Interviewer: How does a binder grip a patch where greasy methionine and isoleucine side chains sit among serines, lysines and an arginine? That is the problem posed by the phosphocarrier protein HPr from Gammaproteobacteria.

The target is: MPEQNIEIINRLGLHARAAAKFSTTASQFSCKISVICHGKVVNGKSIMGLMMLAAARGTEIRIATEGADENEAMTALRELIENRFGEPE

The starting nanobody is: EVQLLESGGGLVQPGGSLRLSCAASGRTSGVNEMAWFRQAPGKERELVSEILSGGGLNYADSVKGRFTISRDNSKNTLYLQMNSLKPEDTAVYYCNAVRQGRGDVYQYWGQGTLVTVSS

Computed backbone of the complex, before any changes:
Amino acid sequence: MPEQNIEIINRLGLHARAAAKFSTTASQFSCKISVICHGKVVNGKSIMGLMMLAAARGTEIRIATEGADENEAMTALRELIENRFGEPE
Amino acid sequence: EVQLLESGGGLVQPGGSLRLSCAASGRTSGVNEMAWFRQAPGKERELVSEILSGGGLNYADSVKGRFTISRDNSKNTLYLQMNSLKPEDTAVYYCNAVRQGRGDVYQYWGQGTLVTVSS
């Protein structure tokens, strides 16, 4: 079960549009995806769950993946965050 | 635009049951997630249960085994069956919907329905 700590680097953080892109990417995989931040654990496939984390730029979140495609999911989500959710800043 | 109307709240004794309904109307095509939240006096609004776009269900740990979320697509209605109610479940319960369209995300809230669990 891989777990990684990843810093949010886009200017607006894990706001509604970013949360939707995270959820859409996570939903491509069959594995369980959990996101942990500020002591809260949310389902990584839930837009509302992700928005409740209120993860601003510079916040470190922890992603855990568990299942057949757990490594592929971790790679995809890490790349999405590192690409600022496709946002120009 | 999506309108959400909750109903079914009320006063019930501990151990009792209630069924909440949330009727959705308007631009409901594209609604991805629907959820129940609750807010007790002096506390933050918290997620109770949700249905994800793929049909997956989530429950807060405090309600697992007691509450059941469901959706009737033919009536555009979300339900929350609440069994074995406790005083700690006393709160205003809100329906929430998330709709995606053309790269944007829209969030909608109902007005809330009060559930009071007291002897």
């Amino acid at each position: 079960m891989p777990e990684q700590n990843i810093e949010i680097i886009n200017r607006l953080g894990l706001h509604a549009r970013a949360a939707a892109k995270f959820s859409t990417t996570a939903s491509q995989f069959s594995c369980k995806i959990s996101v942990i931040c500020h002591g809260k654990v949310v389902n990584g496939k839930s837009i509302m769950g992700l928005m409740m984390l209120a993860a601003a730029r510079g916040t470190e979140i922890r992603i855990a993946t568990e299942g057949a495609d757990e490594n592929e999911a971790m790679t995809a989500l890490r790349e999405l965050i590192e690409n600022r959710f496709g946002e120009p800043e | 635009e999506v309108q959400l109307l909750e109903s079914g709240g009320g006063l019930v004794q501990p151990g009792g049951s209630l069924r909440l309904s949330c009727a959705a109307s308007g631009r409901t095509s594209g609604v991805n997630e629907m959820a129940w939240f609750r807010q007790a006096p002096g506390k933050e609004r918290e997620l109770v249960s949700e249905i994800l776009s793929g049909g997956g269900l989530n429950y807060a740990d405090s309600v697992k085994g007691r509450f059941t979320i469901s959706r009737d697509n033919s009536k555009n209605t979300l339900y929350l069956q609440m069994n074995s109610l406790k005083p700690e479940d006393t709160a205003v319960y809100y329906c929430n919907a998330v709709r995606q369209g053309r790269g944007d995300v829209y969030q909608y809230w109902g007005q809330g329905t009060l559930v009071t669990v007291s002897s």

Designer: Numbering runs sequentially along each chain, without an antibody scheme. The structures are computed, and each effect on binding is a judgement from a predicted interface, not a measurement. At the outset, the nanobody's framework and CDR3 cover the target's Ile47 and Met48, CDR2 meets its Lys45 and Ser46, and CDR3 also reaches its Arg17. We compare each mutant with the reference, the best design so far.

Interviewer: What does Q100L do in CDR3?

Designer: It is predicted to be helpful and becomes the reference. Both glutamine and leucine rest against the target's Ile47, so the likely advantage is a hydrocarbon replacing a polar amide beside a nonpolar partner.

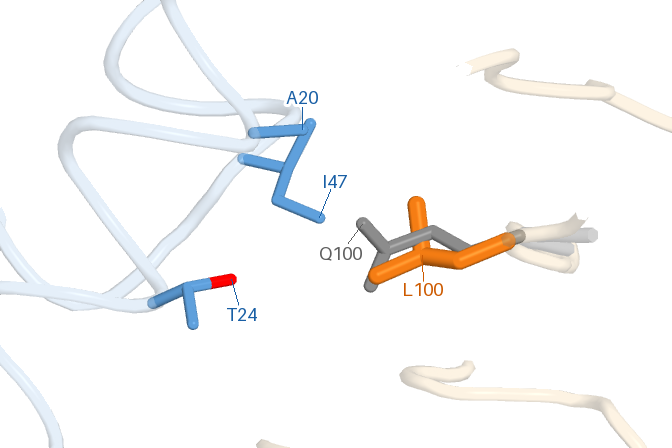
Q100L near the target's Ala20, Thr24 and Ile47, with the old side chain gray, the new one orange and target residues blue. The close-ups each come from a single predicted structure, whose polar contacts are dashed; only those that persist from model to model count as bonds in the text.

Interviewer: And E50N, in CDR2?

Designer: Predicted affinity is lower, so Glu50 stays. Asparagine still hydrogen-bonds to the target's Ser46, but a shorter, neutral group may make a poorer partner. Nearby contacts shift too: the binder's Glu33 leaves the target's Ile47 side chain for that of Met48 and gains a bond to Ser46.

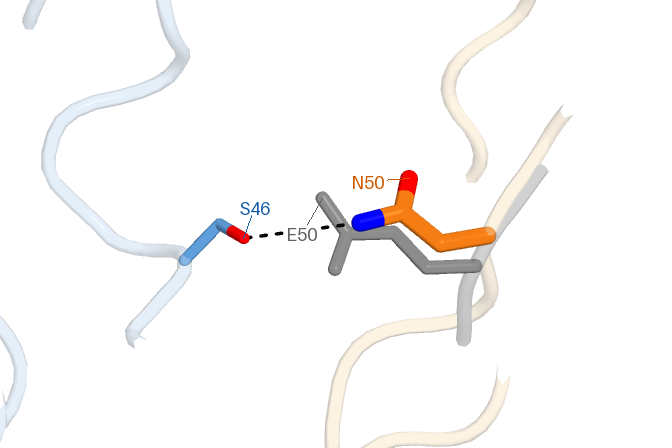
E50N beside the target's Ser46.

Interviewer: What about E33Q, in CDR1?

Designer: The modelled interaction gets stronger, and we keep it. Glutamate hydrogen-bonds to the target backbone at Ile47 and Met48. Glutamine bonds to the backbone at Lys45 and Ile47, and also to Ser23. An amide can donate as well as accept, and it probably costs less to bury than a charge.

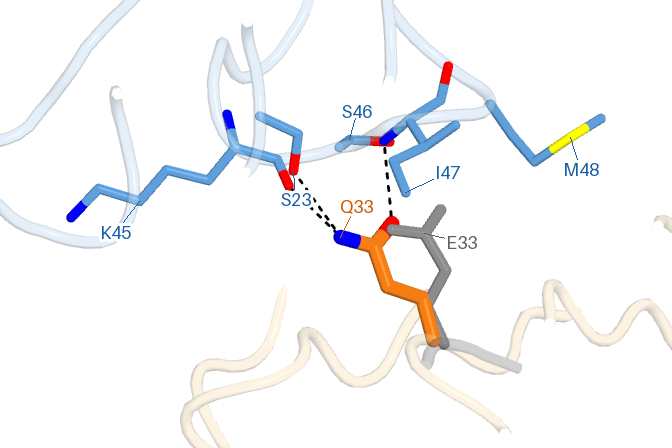
E33Q among the target's Ser23, Lys45, Ser46, Ile47 and Met48.

Interviewer: Suppose N58D and D104E come together.

Designer: Predicted affinity is higher, and both are carried forward. In CDR2, Asp58 adds a hydrogen bond to the target's Asn43, which asparagine merely rests against. In CDR3, Glu104 keeps the salt bridge to the target's Arg17. This mutant cannot tell us which substitution matters.

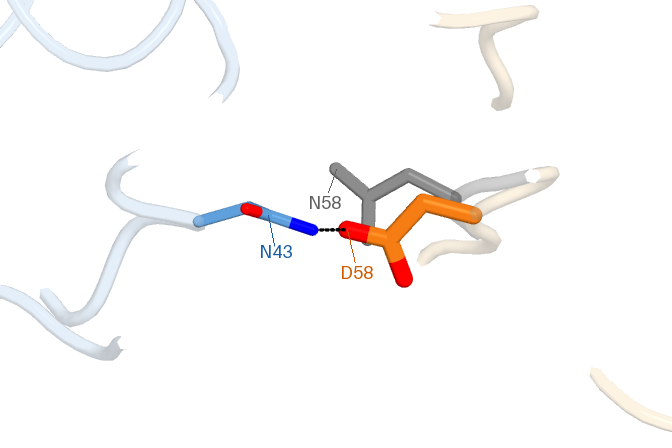
N58D beside the target's Asn43.

Interviewer: Then D58S with E104K?

Designer: That pair is predicted to be harmful and is dropped. Serine hardly reaches the target's Asn43, and lysine loses the salt bridge, putting a positive charge near Arg17. Either could be responsible.

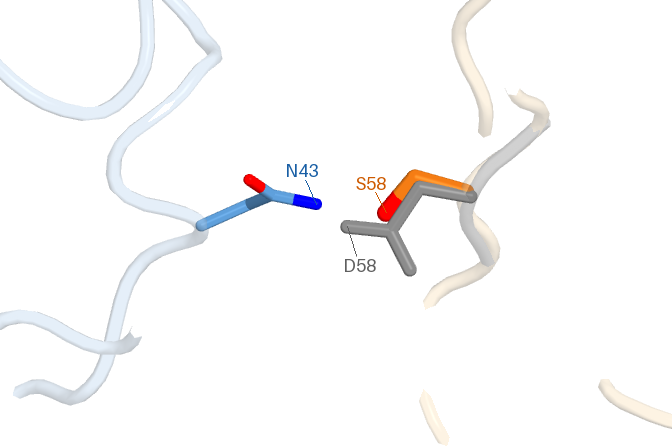
D58S with the target's Asn43.

Interviewer: How does L52K fare alongside G103A?

Designer: The modelled interaction gets far weaker, and we keep neither. In the reference, CDR2's Leu52 lies against the target's Lys45 and Ser46, while CDR3's Gly103 just grazes Arg17. The mutant has no reliable placement, so its contacts cannot be read. Lysine facing lysine is a plausible problem, but that is an inference.

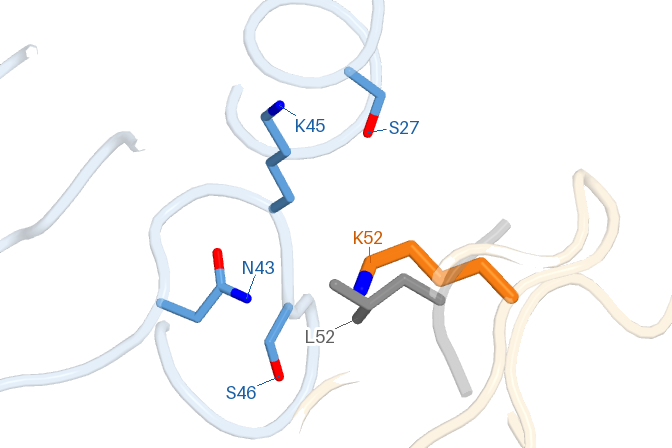
L52K near the target's Ser27, Asn43, Lys45 and Ser46.

Interviewer: What if E104D restores the aspartate?

Designer: It is predicted to be harmless, with no clear gain, so Glu104 stays. Either acid forms the salt bridge to the target's Arg17, and the binder's Gly103 backbone now bonds to that arginine too. Side-chain length seems unimportant here.

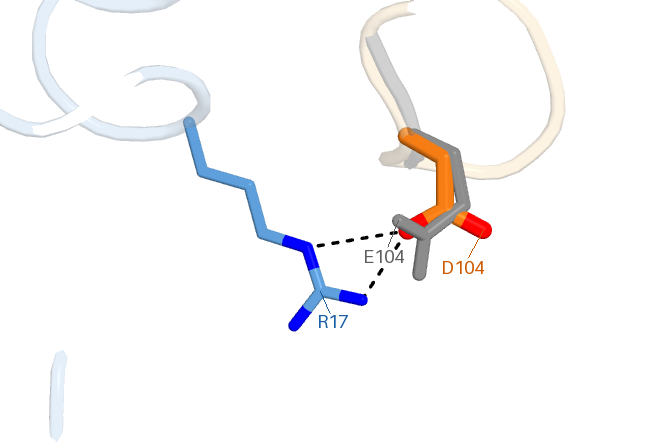
E104D beside the target's Arg17.

Interviewer: And L52Q by itself?

Designer: Predicted affinity is lower, and the leucine remains. Glutamine still touches the target's Lys45 but loses Ser46. A branched, nonpolar side chain probably fits better against the serine and the lysine's hydrocarbon stem.

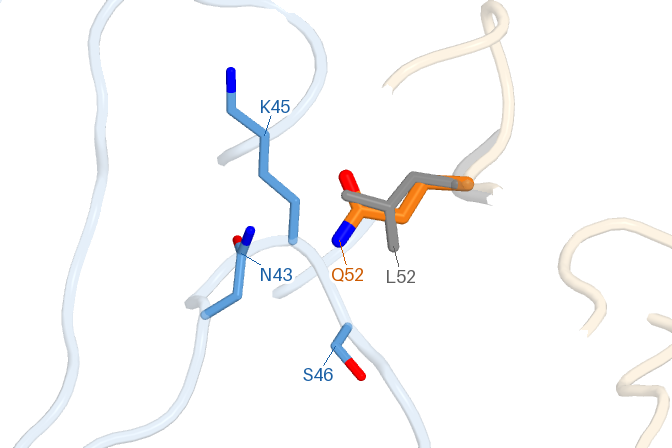
L52Q near the target's Asn43, Lys45 and Ser46.

Interviewer: What happens with V105I, in CDR3?

Designer: The modelled interaction gets weaker, so we retain valine. Valine touches the target's Ala16, whereas isoleucine also reaches Arg17 and Ala20. The added contacts do not explain the loss, though the extra bulk may sit awkwardly against the helix.

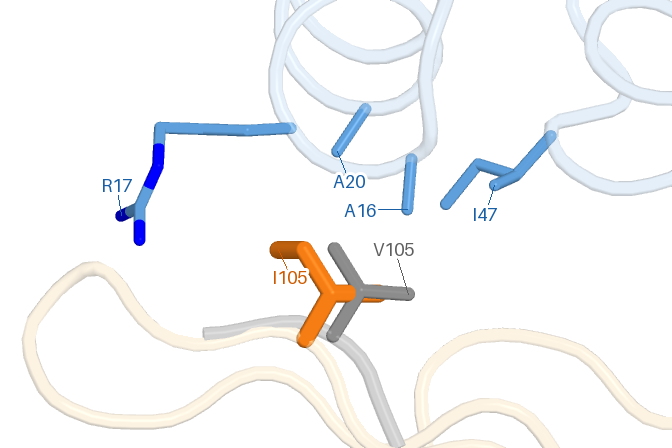
V105I among the target's Ala16, Arg17, Ala20 and Ile47.

Interviewer: Take V31F together with Q107I.

Designer: They are predicted to be helpful, and this mutant becomes the reference. Position 31 in CDR1 makes no lasting target contact with either residue. In CDR3, glutamine touches the target's Met48, while Ile107 meets both Met48 and Met51, a natural nonpolar match. The binder's Leu100 also gains the target's Ala20, and Val105 gains Arg17. Ile107 offers the more visible explanation, but its effect is not isolated.

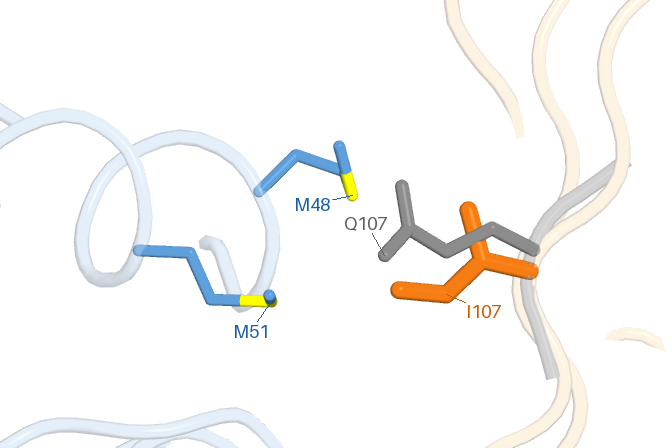
Q107I beside the target's Met48 and Met51.

Interviewer: What about D58W and N96V?

Designer: Predicted affinity is lower, and both are set aside. At the base of CDR3, Val96 sits more firmly against the target's Met48 than asparagine does. Tryptophan, however, gives up the hydrogen bond to the target's Asn43 and only brushes it. The bulky ring may be a poor fit, though the pairing leaves the cause open.

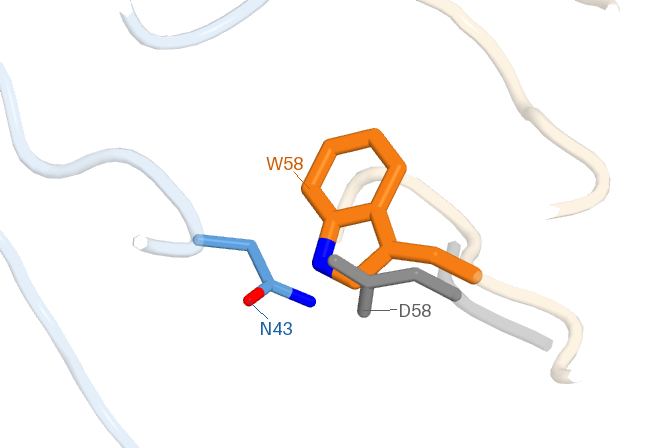
D58W with the target's Asn43.

Interviewer: What does E104S do?

Designer: The modelled interaction is about as strong as before, so the reference stands. By now Glu104 only skims the target's Arg17, and serine makes no consistent contact. The acid appears dispensable in this setting.

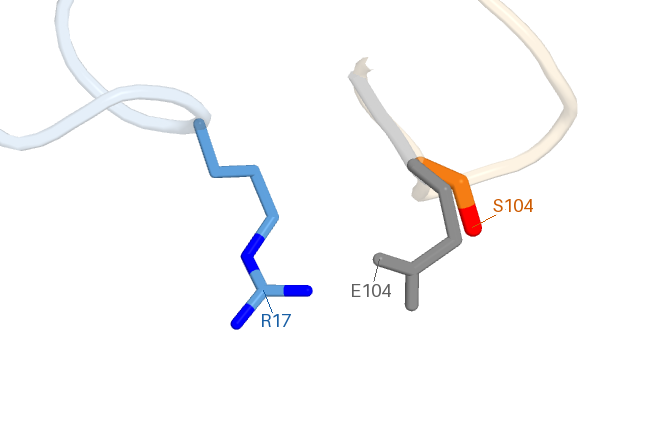
E104S near the target's Arg17.

Interviewer: Consider L52Y with V98R.

Designer: The pair is predicted to be very harmful and is discarded. Leu52 ordinarily covers the target's Lys45 and Ser46, and CDR3's Val98 nestles against Ile47 and Met48, but the mutant has no trustworthy binding arrangement. Arginine would bring a large charged group into a greasy spot, and tyrosine could crowd the target's loop. Either or both may be at fault.

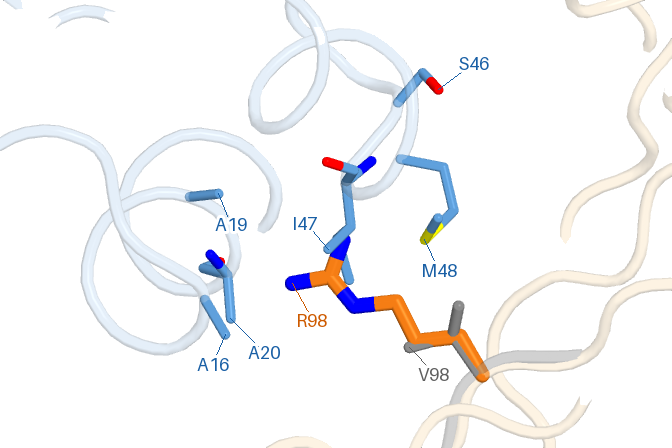
V98R laid onto the earlier design's pose, near the target's Ala16, Ala19, Ala20, Ser46, Ile47 and Met48.

Interviewer: And Q33G combined with L100M?

Designer: Predicted affinity is much lower, so neither is kept. Methionine preserves leucine's contacts with the target's Ala20 and Ile47. Glycine loses the hydrogen bonds to Ser23 and the target backbone, along with the packing against Ile47. That makes position 33 the likelier cause, without proving it.

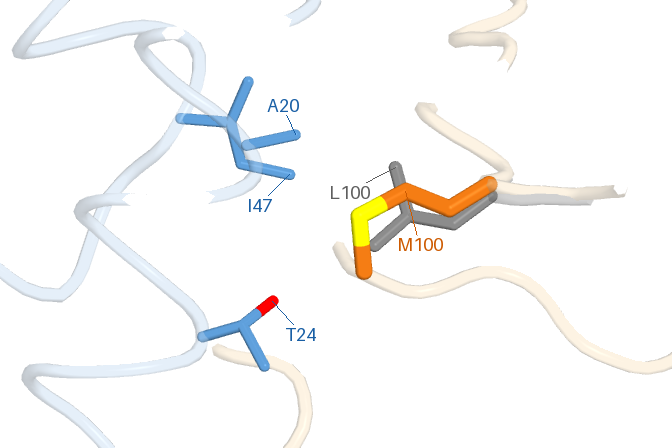
L100M among the target's Ala20, Thr24 and Ile47.

Interviewer: How about V105Y and I107H?

Designer: Here the modelled interaction gets much weaker, and the reference is unchanged. Tyrosine keeps the target's Ala16 but trades Arg17 for Ile47, while histidine keeps Met48 and loses Met51. A new salt bridge from the binder's Glu44 to the target's Lys40 does not compensate. Both rings may suit these places less well than compact aliphatic groups.

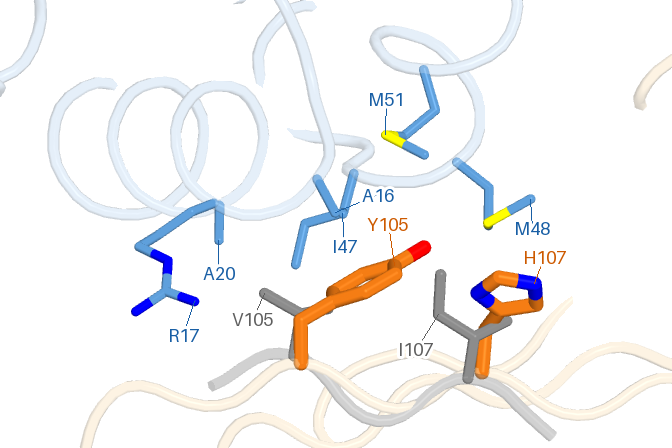
V105Y and I107H near the target's Ala16, Arg17, Ala20, Ile47, Met48 and Met51.

Interviewer: What does L52H bring?

Designer: A large drop in predicted affinity, so Leu52 stays. Histidine retains the contacts with the target's Lys45 and Ser46 and even hydrogen-bonds to the Lys45 backbone. Meanwhile, the binder's Gln33 loses its bond to the target's Ser23. The polar ring may disturb the neighbouring fit more than its own bond repays.

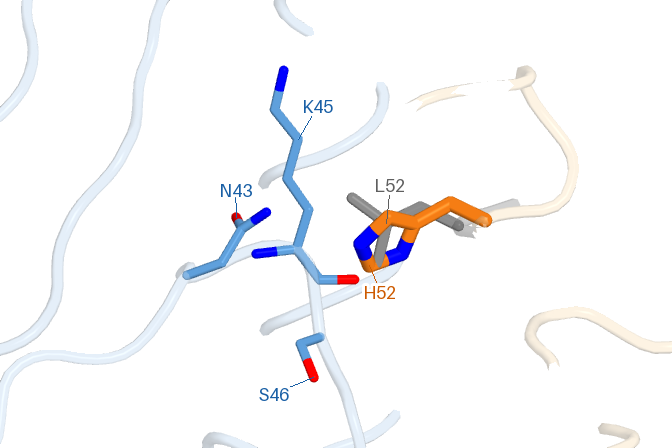
L52H beside the target's Asn43, Lys45 and Ser46.

Interviewer: And D58N, a return to asparagine?

Designer: It is predicted to be harmless but no improvement, and we keep Asp58. The hydrogen bond to the target's Asn43 gives way to simple packing, while the binder's Gly103 and Glu104 re-engage the target's Arg17. So the Asn43 bond looks optional. Since each half of the N58D and D104E pair can be undone with little predicted effect, neither can claim that earlier gain.

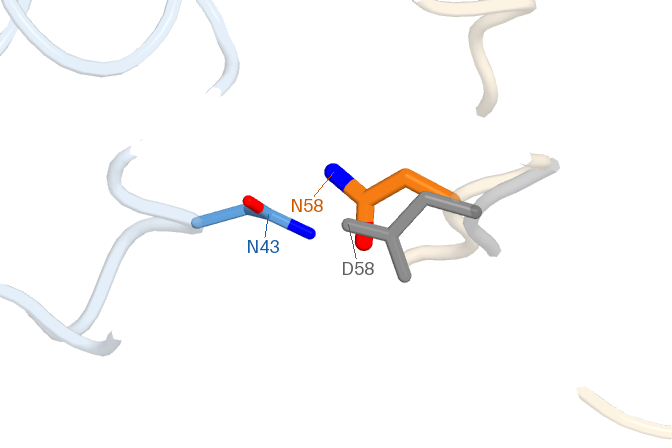
D58N beside the target's Asn43.

Interviewer: What of G103F?

Designer: Predicted affinity is essentially unchanged, and glycine stays. Phenylalanine, like glycine, has only a glancing contact with the target's Arg17, so the ring probably lies clear of the interface. The salt bridge from the binder's Glu44 to the target's Lys40 appears again, without evident benefit.

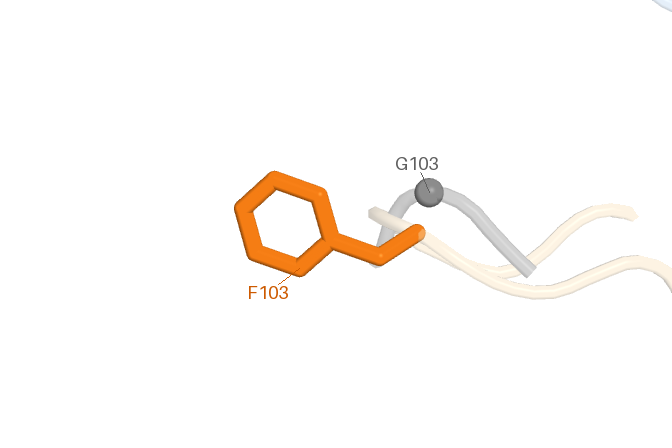
G103F, with no target residue close enough to be drawn.

Interviewer: Which design comes out best overall?

Designer: The one carrying V31F, E33Q, N58D, Q100L, D104E and Q107I. Its predicted affinity is far higher than that of the starting nanobody, and its interface is modelled with confidence.

Its sequence is: EVQLLESGGGLVQPGGSLRLSCAASGRTSGFNQMAWFRQAPGKERELVSEILSGGGLDYADSVKGRFTISRDNSKNTLYLQMNSLKPEDTAVYYCNAVRLGRGEVYIYWGQGTLVTVSS

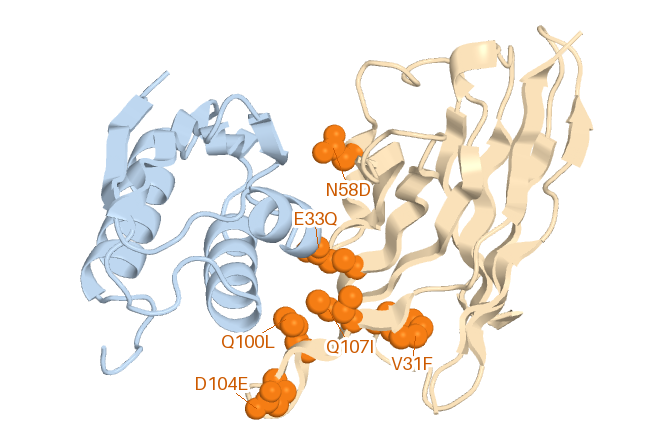
The whole final complex, with the target pale blue, the binder pale orange and side chains that differ from the start as orange spheres.

Interviewer: So what does this target want from a binder?

Designer: The predictions favor a nonpolar cover for the target's Ile47, Met48, Met51 and Met52, supplied by the binder's Val98, Leu100 and Ile107 together with framework Phe37 and Trp109. Beside that cover, they favor well-placed polar groups: neutral Gln33 for the target's Ser23 and backbone, and acidic Glu50 for its Ser46. Leucine is preferred at binder position 52, against the target's Lys45 and Ser46, and compact valine at 105, against Ala16 and Arg17.

The binder's edges are more forgiving. Position 58 takes aspartate or asparagine, 104 takes either acid or serine, and 103 tolerates a ring. The predictions argue against polar replacements at 52 and extra bulk at 105. Less certainly, because those substitutions come in pairs, they also disfavor arginine at 98, histidine at 107 and removing the side chain at 33.